A nanobody designed against a RelE/ParE family toxin

The starting design is a 123-residue nanobody (VHH) that sets its CDR1 and CDR3 loops against helices and a strand of its target, a type II toxin-antitoxin system RelE/ParE family toxin from Alphaproteobacteria. All structures and binding outcomes here are computed, and none has been measured.

Target sequence: MKRTVRLTQTARRDLLRLEDFLAEKSPEAANRAMNALSGALLSLGEHAERGRPAQEPGLRQINVPFGNSGYVIRYRIGPSAVVVTRVKHARER

Starting design: AVQLQASGGGFVQPGGSLRLSCAASGFTSFIYQMGWFRQAPGKEREFVSAIIKKDGTTYYADSVKGRFTISRDNSKNTVYLQMNSLRAEDTATYYCAAVELRPSVEAEDYDYWGQGTQVTVSS

A model of the two together, with the target as the first chain:
């Protein structure tokens, strides 16, 4: 079943922070990272159940490879929407 | 957050033309599509036109197809609506809107809205 993908305000702030961090070092890398994250976020509309359970009950997460590391997207699956609650660099807690 | 600033509305005679602009600012990296809705007094807000940021694919409501043209300038995070052959029934407040992560023509799916600009077509 296809679901709408929505971002919480916290997830939006996470994405901005991640973009700003990379853009300081390489604007091109920041653009590529945001494109990778955008594709992964969009995929959750159809494939949200592929994520593994997160520590918080009811939440799931997926990894998004990028360069030598990547990102983790944490989300909740609802009846008609996937709600993305956090986005973190893979080495963050 | 994303802010949308619409401009370019005005008063015009039937058959005339107007060009609307909508500039997006703030964290725009995940905006997938920007577009225009309109609402006349006493009526529901209706879809007019939209354009996908990445590839420029355009959508039009049947009532405006052939008369209106949407375009984009990604370097300015701005979309434009060229409105030609205007008719009295085009009179409405025109709202710029943006949606993250997916295409849509449904107002309820759009995440960000501008304050609107008035278009009045009358003799």
């Amino acid at each position: 079943m296809k679901r709408t993908v929505r971002l919480t305000q916290t997830a939006r702030r996470d994405l901005l922070r991640l973009e700003d961090f990379l853009a300081e070092k390489s604007p091109e890398a920041a653009n590529r990272a945001m494109n990778a994250l955008s594709g992964a976020l969009l995929s959750l509309g159809e494939h949200a159940e592929r994520g593994r359970p997160a520590q918080e009950p009811g939440l799931r997460q997926i990894n998004v490879p990028f360069g030598n590391s990547g990102y983790v997207i944490r989300y909740r699956i609802g009846p008609s929407a996937v709600v993305v609650t956090r986005v973190k660099h893979a080495r963050e807690r | 957050a994303v802010q949308l600033q619409a401009s370019g509305g005005g008063f015009v005679q039937p058959g005339g033309s107007l060009r609307l602009s909508c500039a997006a600012s703030g964290f725009t990296s995940f905006i997938y599509q920007m577009g225009w809705f309109r609402q006349a007094p006493g009526k529901e807000r209706e879809f007019v036109s939209a354009i996908i940021k990445k590839d420029g694919t355009t959508y039009y409501a049947d009532s405006v197809k052939g008369r209106f043209t949407i375009s984009r300038d990604n370097s300015k995070n701005t979309v434009y609506l060229q409105m030609n052959s205007l008719r009295a029934e085009d009179t409405a407040t025109y709202y710029c809107a943006a949606v993250e992560l997916r295409p849509s023509v449904e107002a309820e799916d759009y995440d960000y809205w501008g304050q609107g600009t008035q278009v009045t077509v009358s003799s």

Residues are numbered sequentially along each chain, not by an antibody scheme. In CDR1, F27 rests on target L15, L16 and E19, S29 hydrogen-bonds to target E19, and F30 lies against the largely nonpolar target surface of L15, M34, L37, S38 and L41. In CDR3, L101 contacts target V5, L7 and L41, while R102 meets target T4 near the like charge of target R6. Binder E100 and D111 form salt bridges with target R12 and R6, respectively, and binder Y112 hydrogen-bonds to R12. Each mutation is made in the binder, on the best design so far, called the baseline.

1. Summary for R102T: a neutral change in predicted binding. Threonine keeps the contact with target T4, removes the positive charge near target R6 and hydrogen-bonds to the backbone of target V5. Target R12 also gains packing from binder E100 and a salt bridge from binder D111. These apparently favorable changes bring no clear benefit, and the starting design remains the baseline.

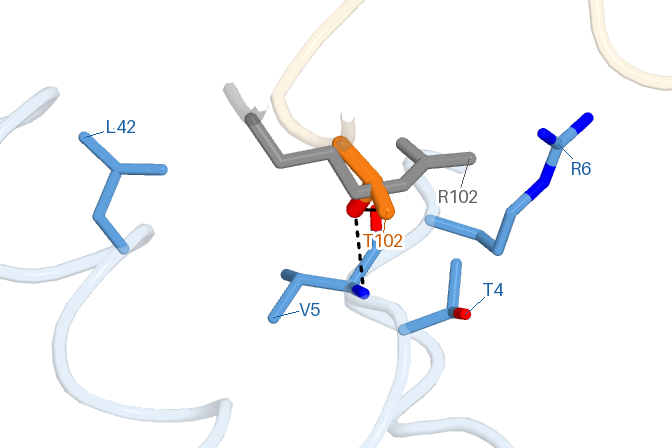
R102T beside target T4, V5, R6 and L42, with the old side chain in gray, the new one in orange and target residues in blue. These views use one predicted model apiece and draw its polar contacts as dashes; the description keeps to bonds found in a majority of the models.

2. With S29G, predicted binding comes out weaker than for the baseline. Glycine lacks the hydroxyl that serine offers to target E19, and the variant cannot be placed reliably on the target. Loss of that hydrogen bond or a more flexible CDR1 may be responsible. S29 stays.

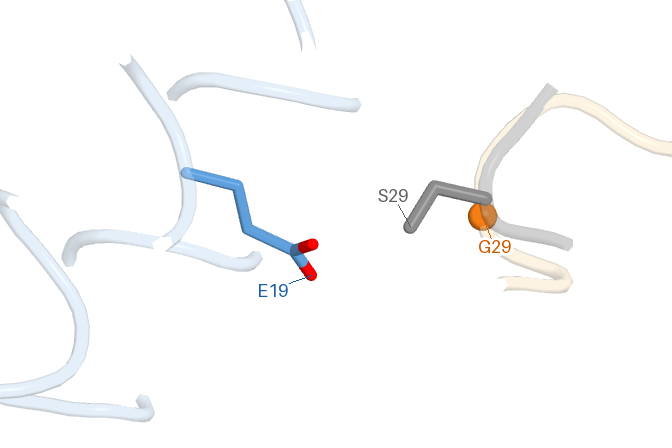
The S29G mutation, shown with target E19.

3. Of the two, the baseline and the F30Y design, the better predicted binder is the baseline, by far. Phenylalanine lies against target L15, M34, L37, S38 and L41, whereas no dependable arrangement emerges for tyrosine. A plausible reading is that this mostly hydrophobic patch has little room, or no suitable partner, for an added hydroxyl.

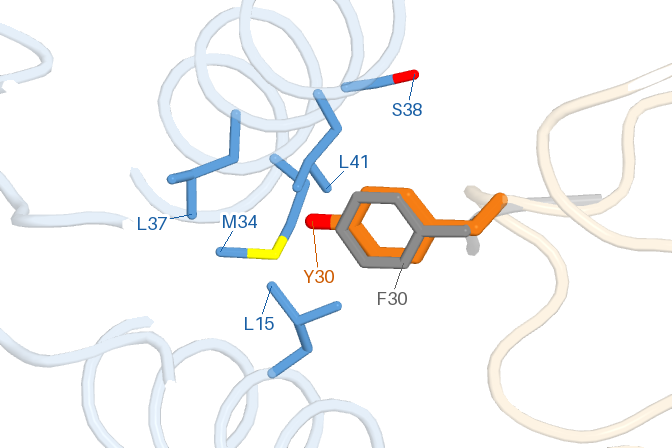
F30Y with target L15, M34, L37, S38 and L41.

4. Summary for D111M: a predicted setback. A neutral methionine cannot reproduce the aspartate's salt bridge with target R6. Its own contacts are unknown because the modelled complex is uncertain, but losing a negative charge beside the target's arginine is a likely cost. D111 is retained.

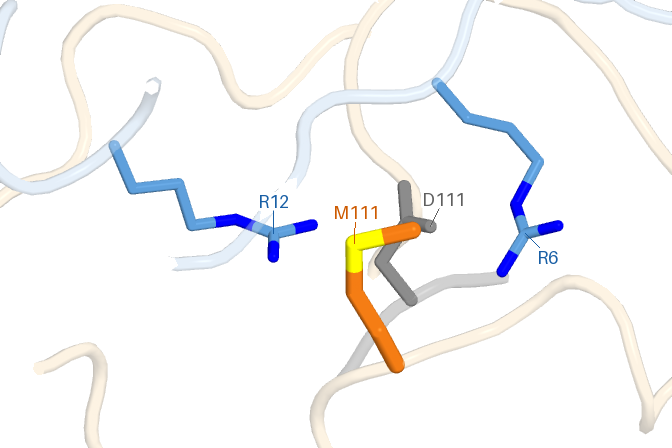
D111M in a close view with target R6 and R12.

5. With E100G, computed binding comes out far weaker than for the baseline. The mutation removes the side chain that forms a salt bridge with target R12, and the variant's position on the target is unresolved. Both the missing charge pair and glycine's extra backbone freedom in CDR3 could contribute. E100 stays.

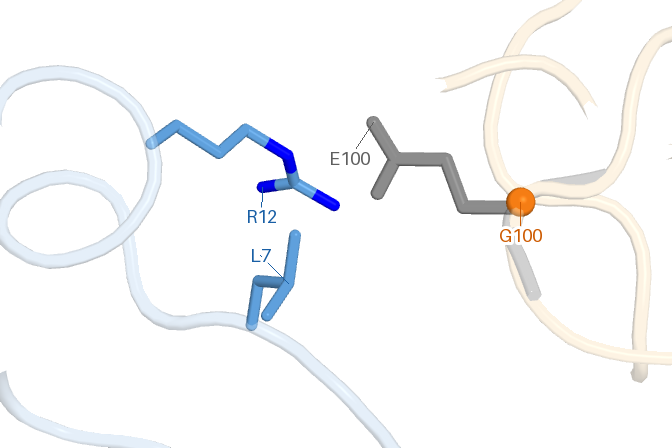
The E100G variant laid onto the earlier design's pose, with target L7 and R12.

6. Between the baseline and the F30M design, the better predicted binder is the variant. Methionine preserves the contacts with target L15, M34 and S38, gives up L37 and L41, and reaches L7 on the target's strand. It is nonpolar but more flexible than phenylalanine or tyrosine, which may let it follow this surface more closely. F30M is carried into the new baseline.

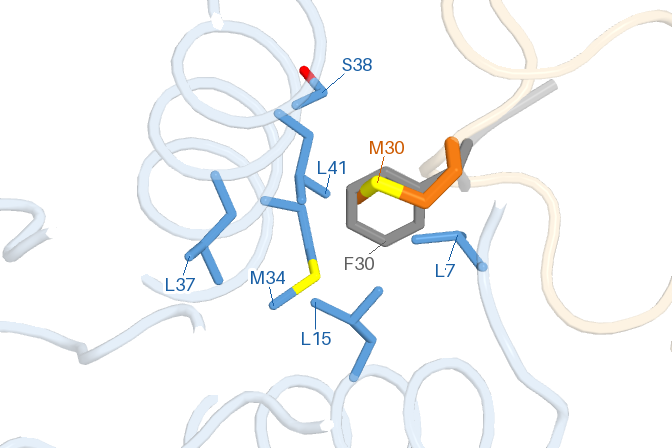
F30M among target L7, L15, M34, L37, S38 and L41.

7. Summary for Y32W: a setback in predicted binding. In the current baseline, binder Y32 leans on target L42, and tryptophan does the same. The larger ring finds no additional partner, and the contacts do not explain the decline. The mutation is dropped.

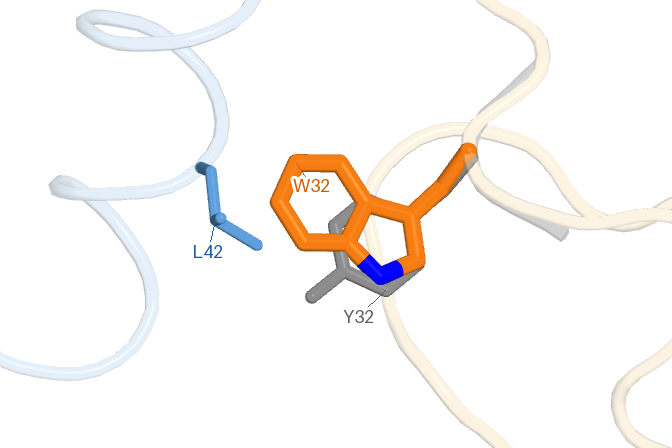
The Y32W mutation, shown with target L42.

8. With Y112G, binding is predicted to be weaker than for the baseline. The hydrogen bond to target R12 disappears, and glycine makes no lasting contact in its place. Binder D111 gains a salt bridge with R12, while binder Y32 leaves target L42. The new charge pair appears insufficient to make up for removing the tyrosine side chain, and Y112 stays.

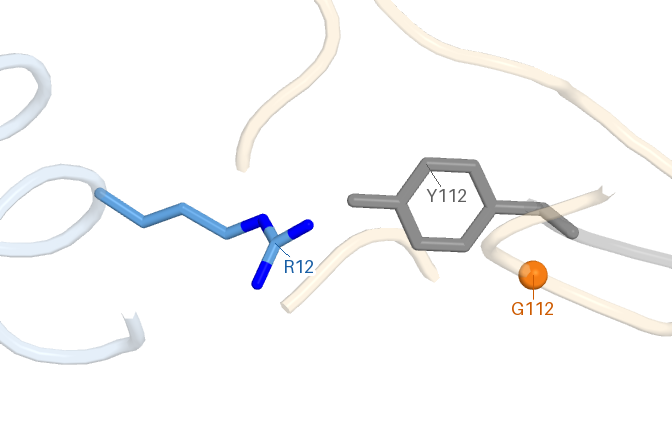
Y112G in a close view with target R12.

9. Of the baseline and the Y32H design, neither is clearly the better predicted binder. Histidine gives up the tyrosine's contact with target L42 and finds no consistent partner elsewhere. This suggests that the contact between position 32 and the target contributes little. The baseline is unchanged.

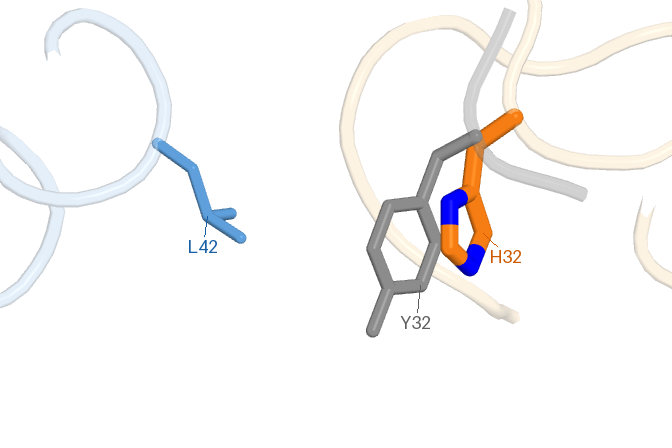
The Y32H mutation, shown with target L42.

10. Summary for Y112I: a neutral change in computed binding. Isoleucine only grazes target R12, to which tyrosine hydrogen-bonds. Elsewhere, binder M30 gains target L37 and L41, and binder D111 gains a salt bridge with target R6, while binder Y32, L101 and R102 lose target L42, L7 and T4, respectively. Set beside the glycine result, this suggests that bulk at position 112 matters more than the hydrogen bond, although the shifted contacts may also compensate. Y112 is kept.

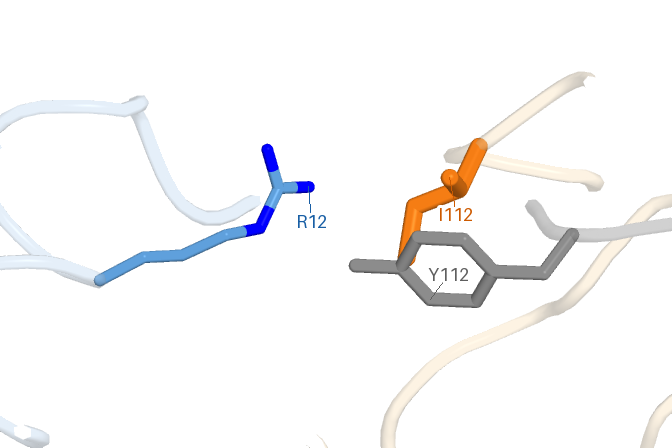
Y112I in a close view with target R12.

11. With R102Q, predicted binding comes out far stronger than for the baseline. Where arginine rests on target T4, glutamine hydrogen-bonds to the backbone of target V5 and lies against target L42, which binder Y32 releases. An amide is well suited to pairing with a strand's exposed backbone. Threonine in design 1 also removes the charge and bonds to V5 without benefit, albeit on an earlier baseline, so the advantage may lie in reaching both strand and helix. R102Q joins F30M in the baseline.

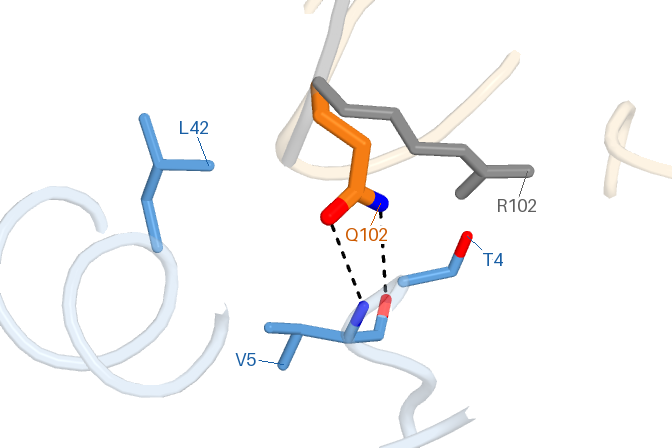
R102Q with target T4, V5 and L42.

12. Of the two, the baseline and the S29K design, the baseline is predicted to bind better. Serine hydrogen-bonds to target E19 and touches target M34. Lysine lies along E19 and forms a salt bridge with it, but loses M34. The charge pair may not repay the cost of ordering and partly desolvating a long side chain.

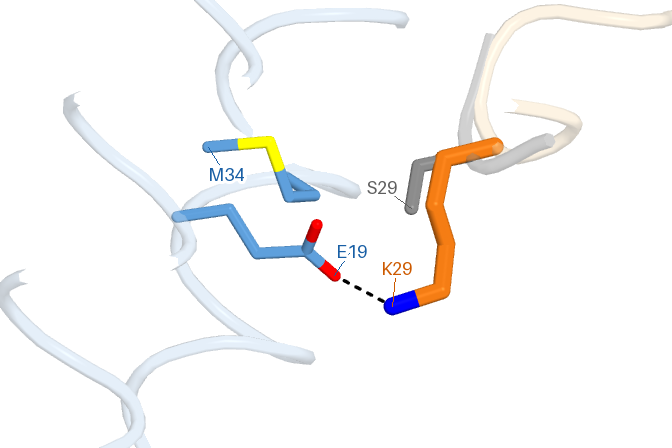
S29K with target E19 and M34.

13. Summary for Q102V: a large predicted setback. The hydrogen bond to the backbone of target V5 is lost, valine only brushes target L42, and binder F27 parts from target E19. A short, nonpolar side chain offers neither glutamine's amide nor its reach, consistent with both being useful here. Q102 stays.

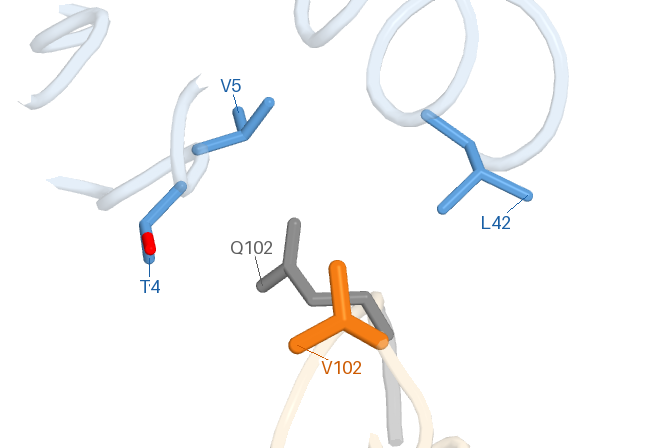
Q102V with target T4, V5 and L42.

14. With D109Y, modelled binding comes out far weaker than for the baseline. The CDR3 aspartate has only marginal contact with target R6, and tyrosine is similarly peripheral to target T4 and R6. These contacts do not account for so large a loss, though altered loop shape or the removal of negative charge near R6 might. D109 is retained.

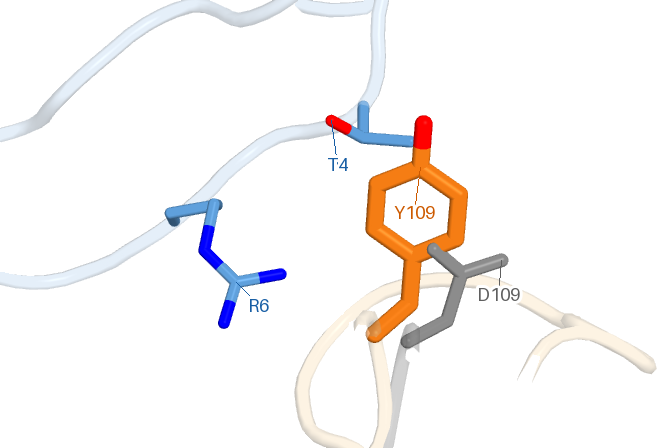
D109Y in a close view with target T4 and R6.

15. Between the baseline and the L101F design, the predictions favor the baseline by a wide margin. Leucine fits against target V5, L7, S38 and L41. Phenylalanine keeps all but S38, and binder M30 loses its contact with target L7. The rigid ring may be the wrong shape for the space between strand and helix, disturbing the neighboring methionine as well.

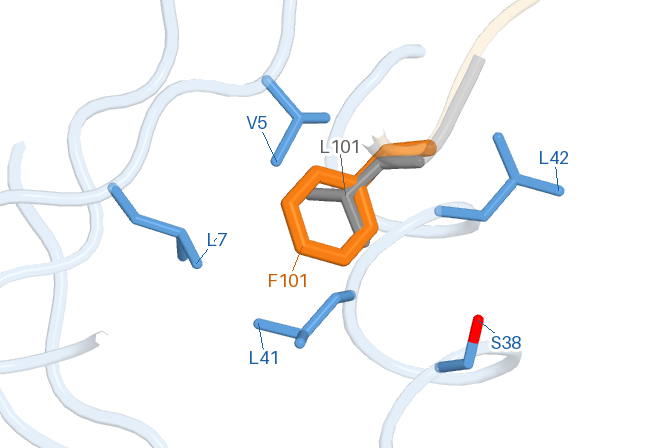
L101F among target V5, L7, S38, L41 and L42.

16. Summary for S29Y: a setback in computed binding. Tyrosine spreads over target E19, N31 and M34 but lacks serine's hydrogen bond to E19. Binder Q102 gains target T4, while binder M30 and L101 lose target M34 and S38, respectively. Together with the glycine and lysine results, this points to a preference for a small hydrogen-bonding side chain, and S29 stays.

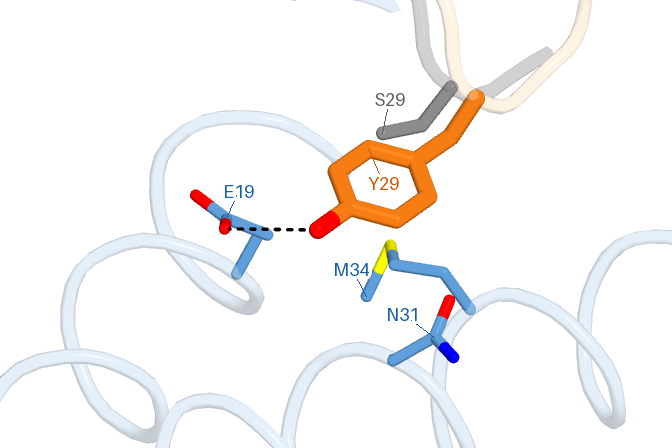
S29Y with target E19, N31 and M34.

17. With F27I, binding is predicted to be much weaker than for the baseline. Phenylalanine spans target L15, L16, E19 and M34, whereas isoleucine reaches only L16. Binder L101 also loses target S38. Hydrophobicity alone seems insufficient here, probably because it takes a broad ring to cover this helical surface. F27 is kept.

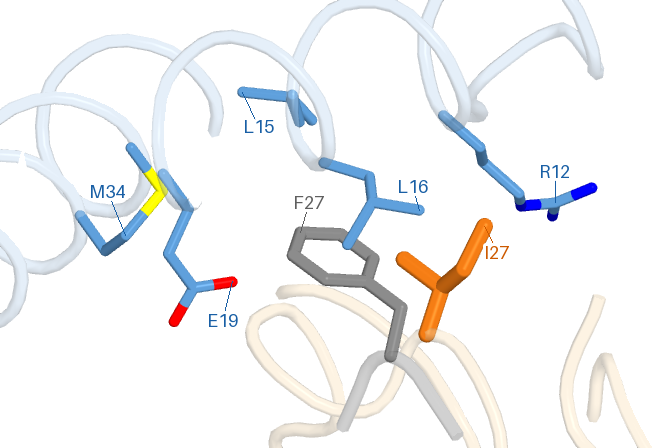
F27I with target R12, L15, L16, E19 and M34.

18. Of the baseline and the Y112E design, the baseline is by far the better predicted binder. Glutamate replaces the hydrogen bond to target R12 with a salt bridge, which in itself does not explain the loss. Binder E100 and D111 already pair with R12, so another carboxylate may crowd like charges together while removing the nonpolar bulk that tyrosine and isoleucine supply.

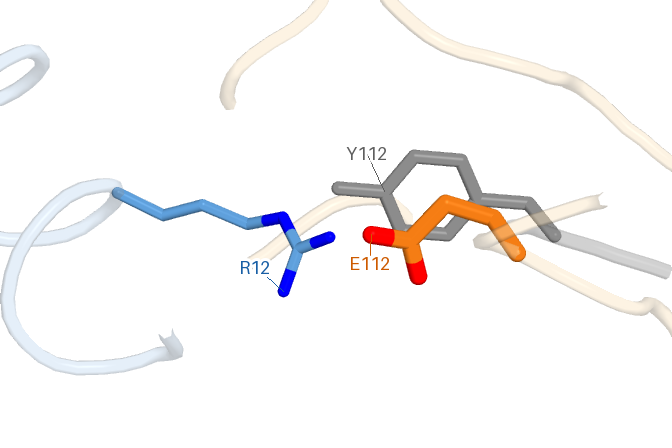
Y112E in a close view with target R12.

The best design overall carries F30M and R102Q. It is predicted to bind far better than the starting design, and its interface is modelled with confidence.

Final design: AVQLQASGGGFVQPGGSLRLSCAASGFTSMIYQMGWFRQAPGKEREFVSAIIKKDGTTYYADSVKGRFTISRDNSKNTVYLQMNSLRAEDTATYYCAAVELQPSVEAEDYDYWGQGTQVTVSS

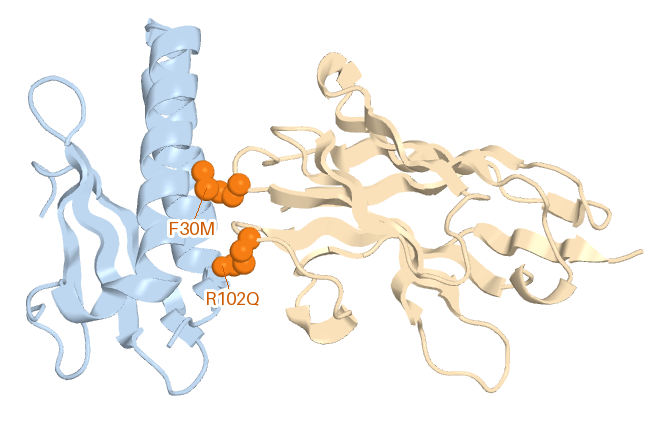
The whole final complex, with the target in pale blue, the binder in pale orange and the side chains changed by F30M and R102Q as orange spheres.

The predictions favor a binder that covers the target's hydrophobic surface with side chains of the appropriate shape. Binder position 27 prefers an aromatic ring over target L15, L16, E19 and M34, position 30 a flexible methionine reaching from target L7 to the helices, and position 101 a leucine between strand and helix. Isoleucine at 27, tyrosine at 30 and phenylalanine at 101 each carry a large predicted penalty.

Around this core, the predictions favor glutamine at binder position 102, which reaches both the backbone of target V5 and target L42, and a small serine at 29 to hydrogen-bond with target E19. They also favor acidic residues at binder positions 100 and 111, opposite target R12 and R6, and a bulky, uncharged residue at 112. Binder position 32 tolerates histidine but does less well with tryptophan, and D109 is best kept despite its slight contact. The other changes to avoid, on these predictions, are glycine at 29, 100 or 112, large side chains at 29, valine at 102, loss of the charge at 111, and a further acid at 112, where target R12 already has partners.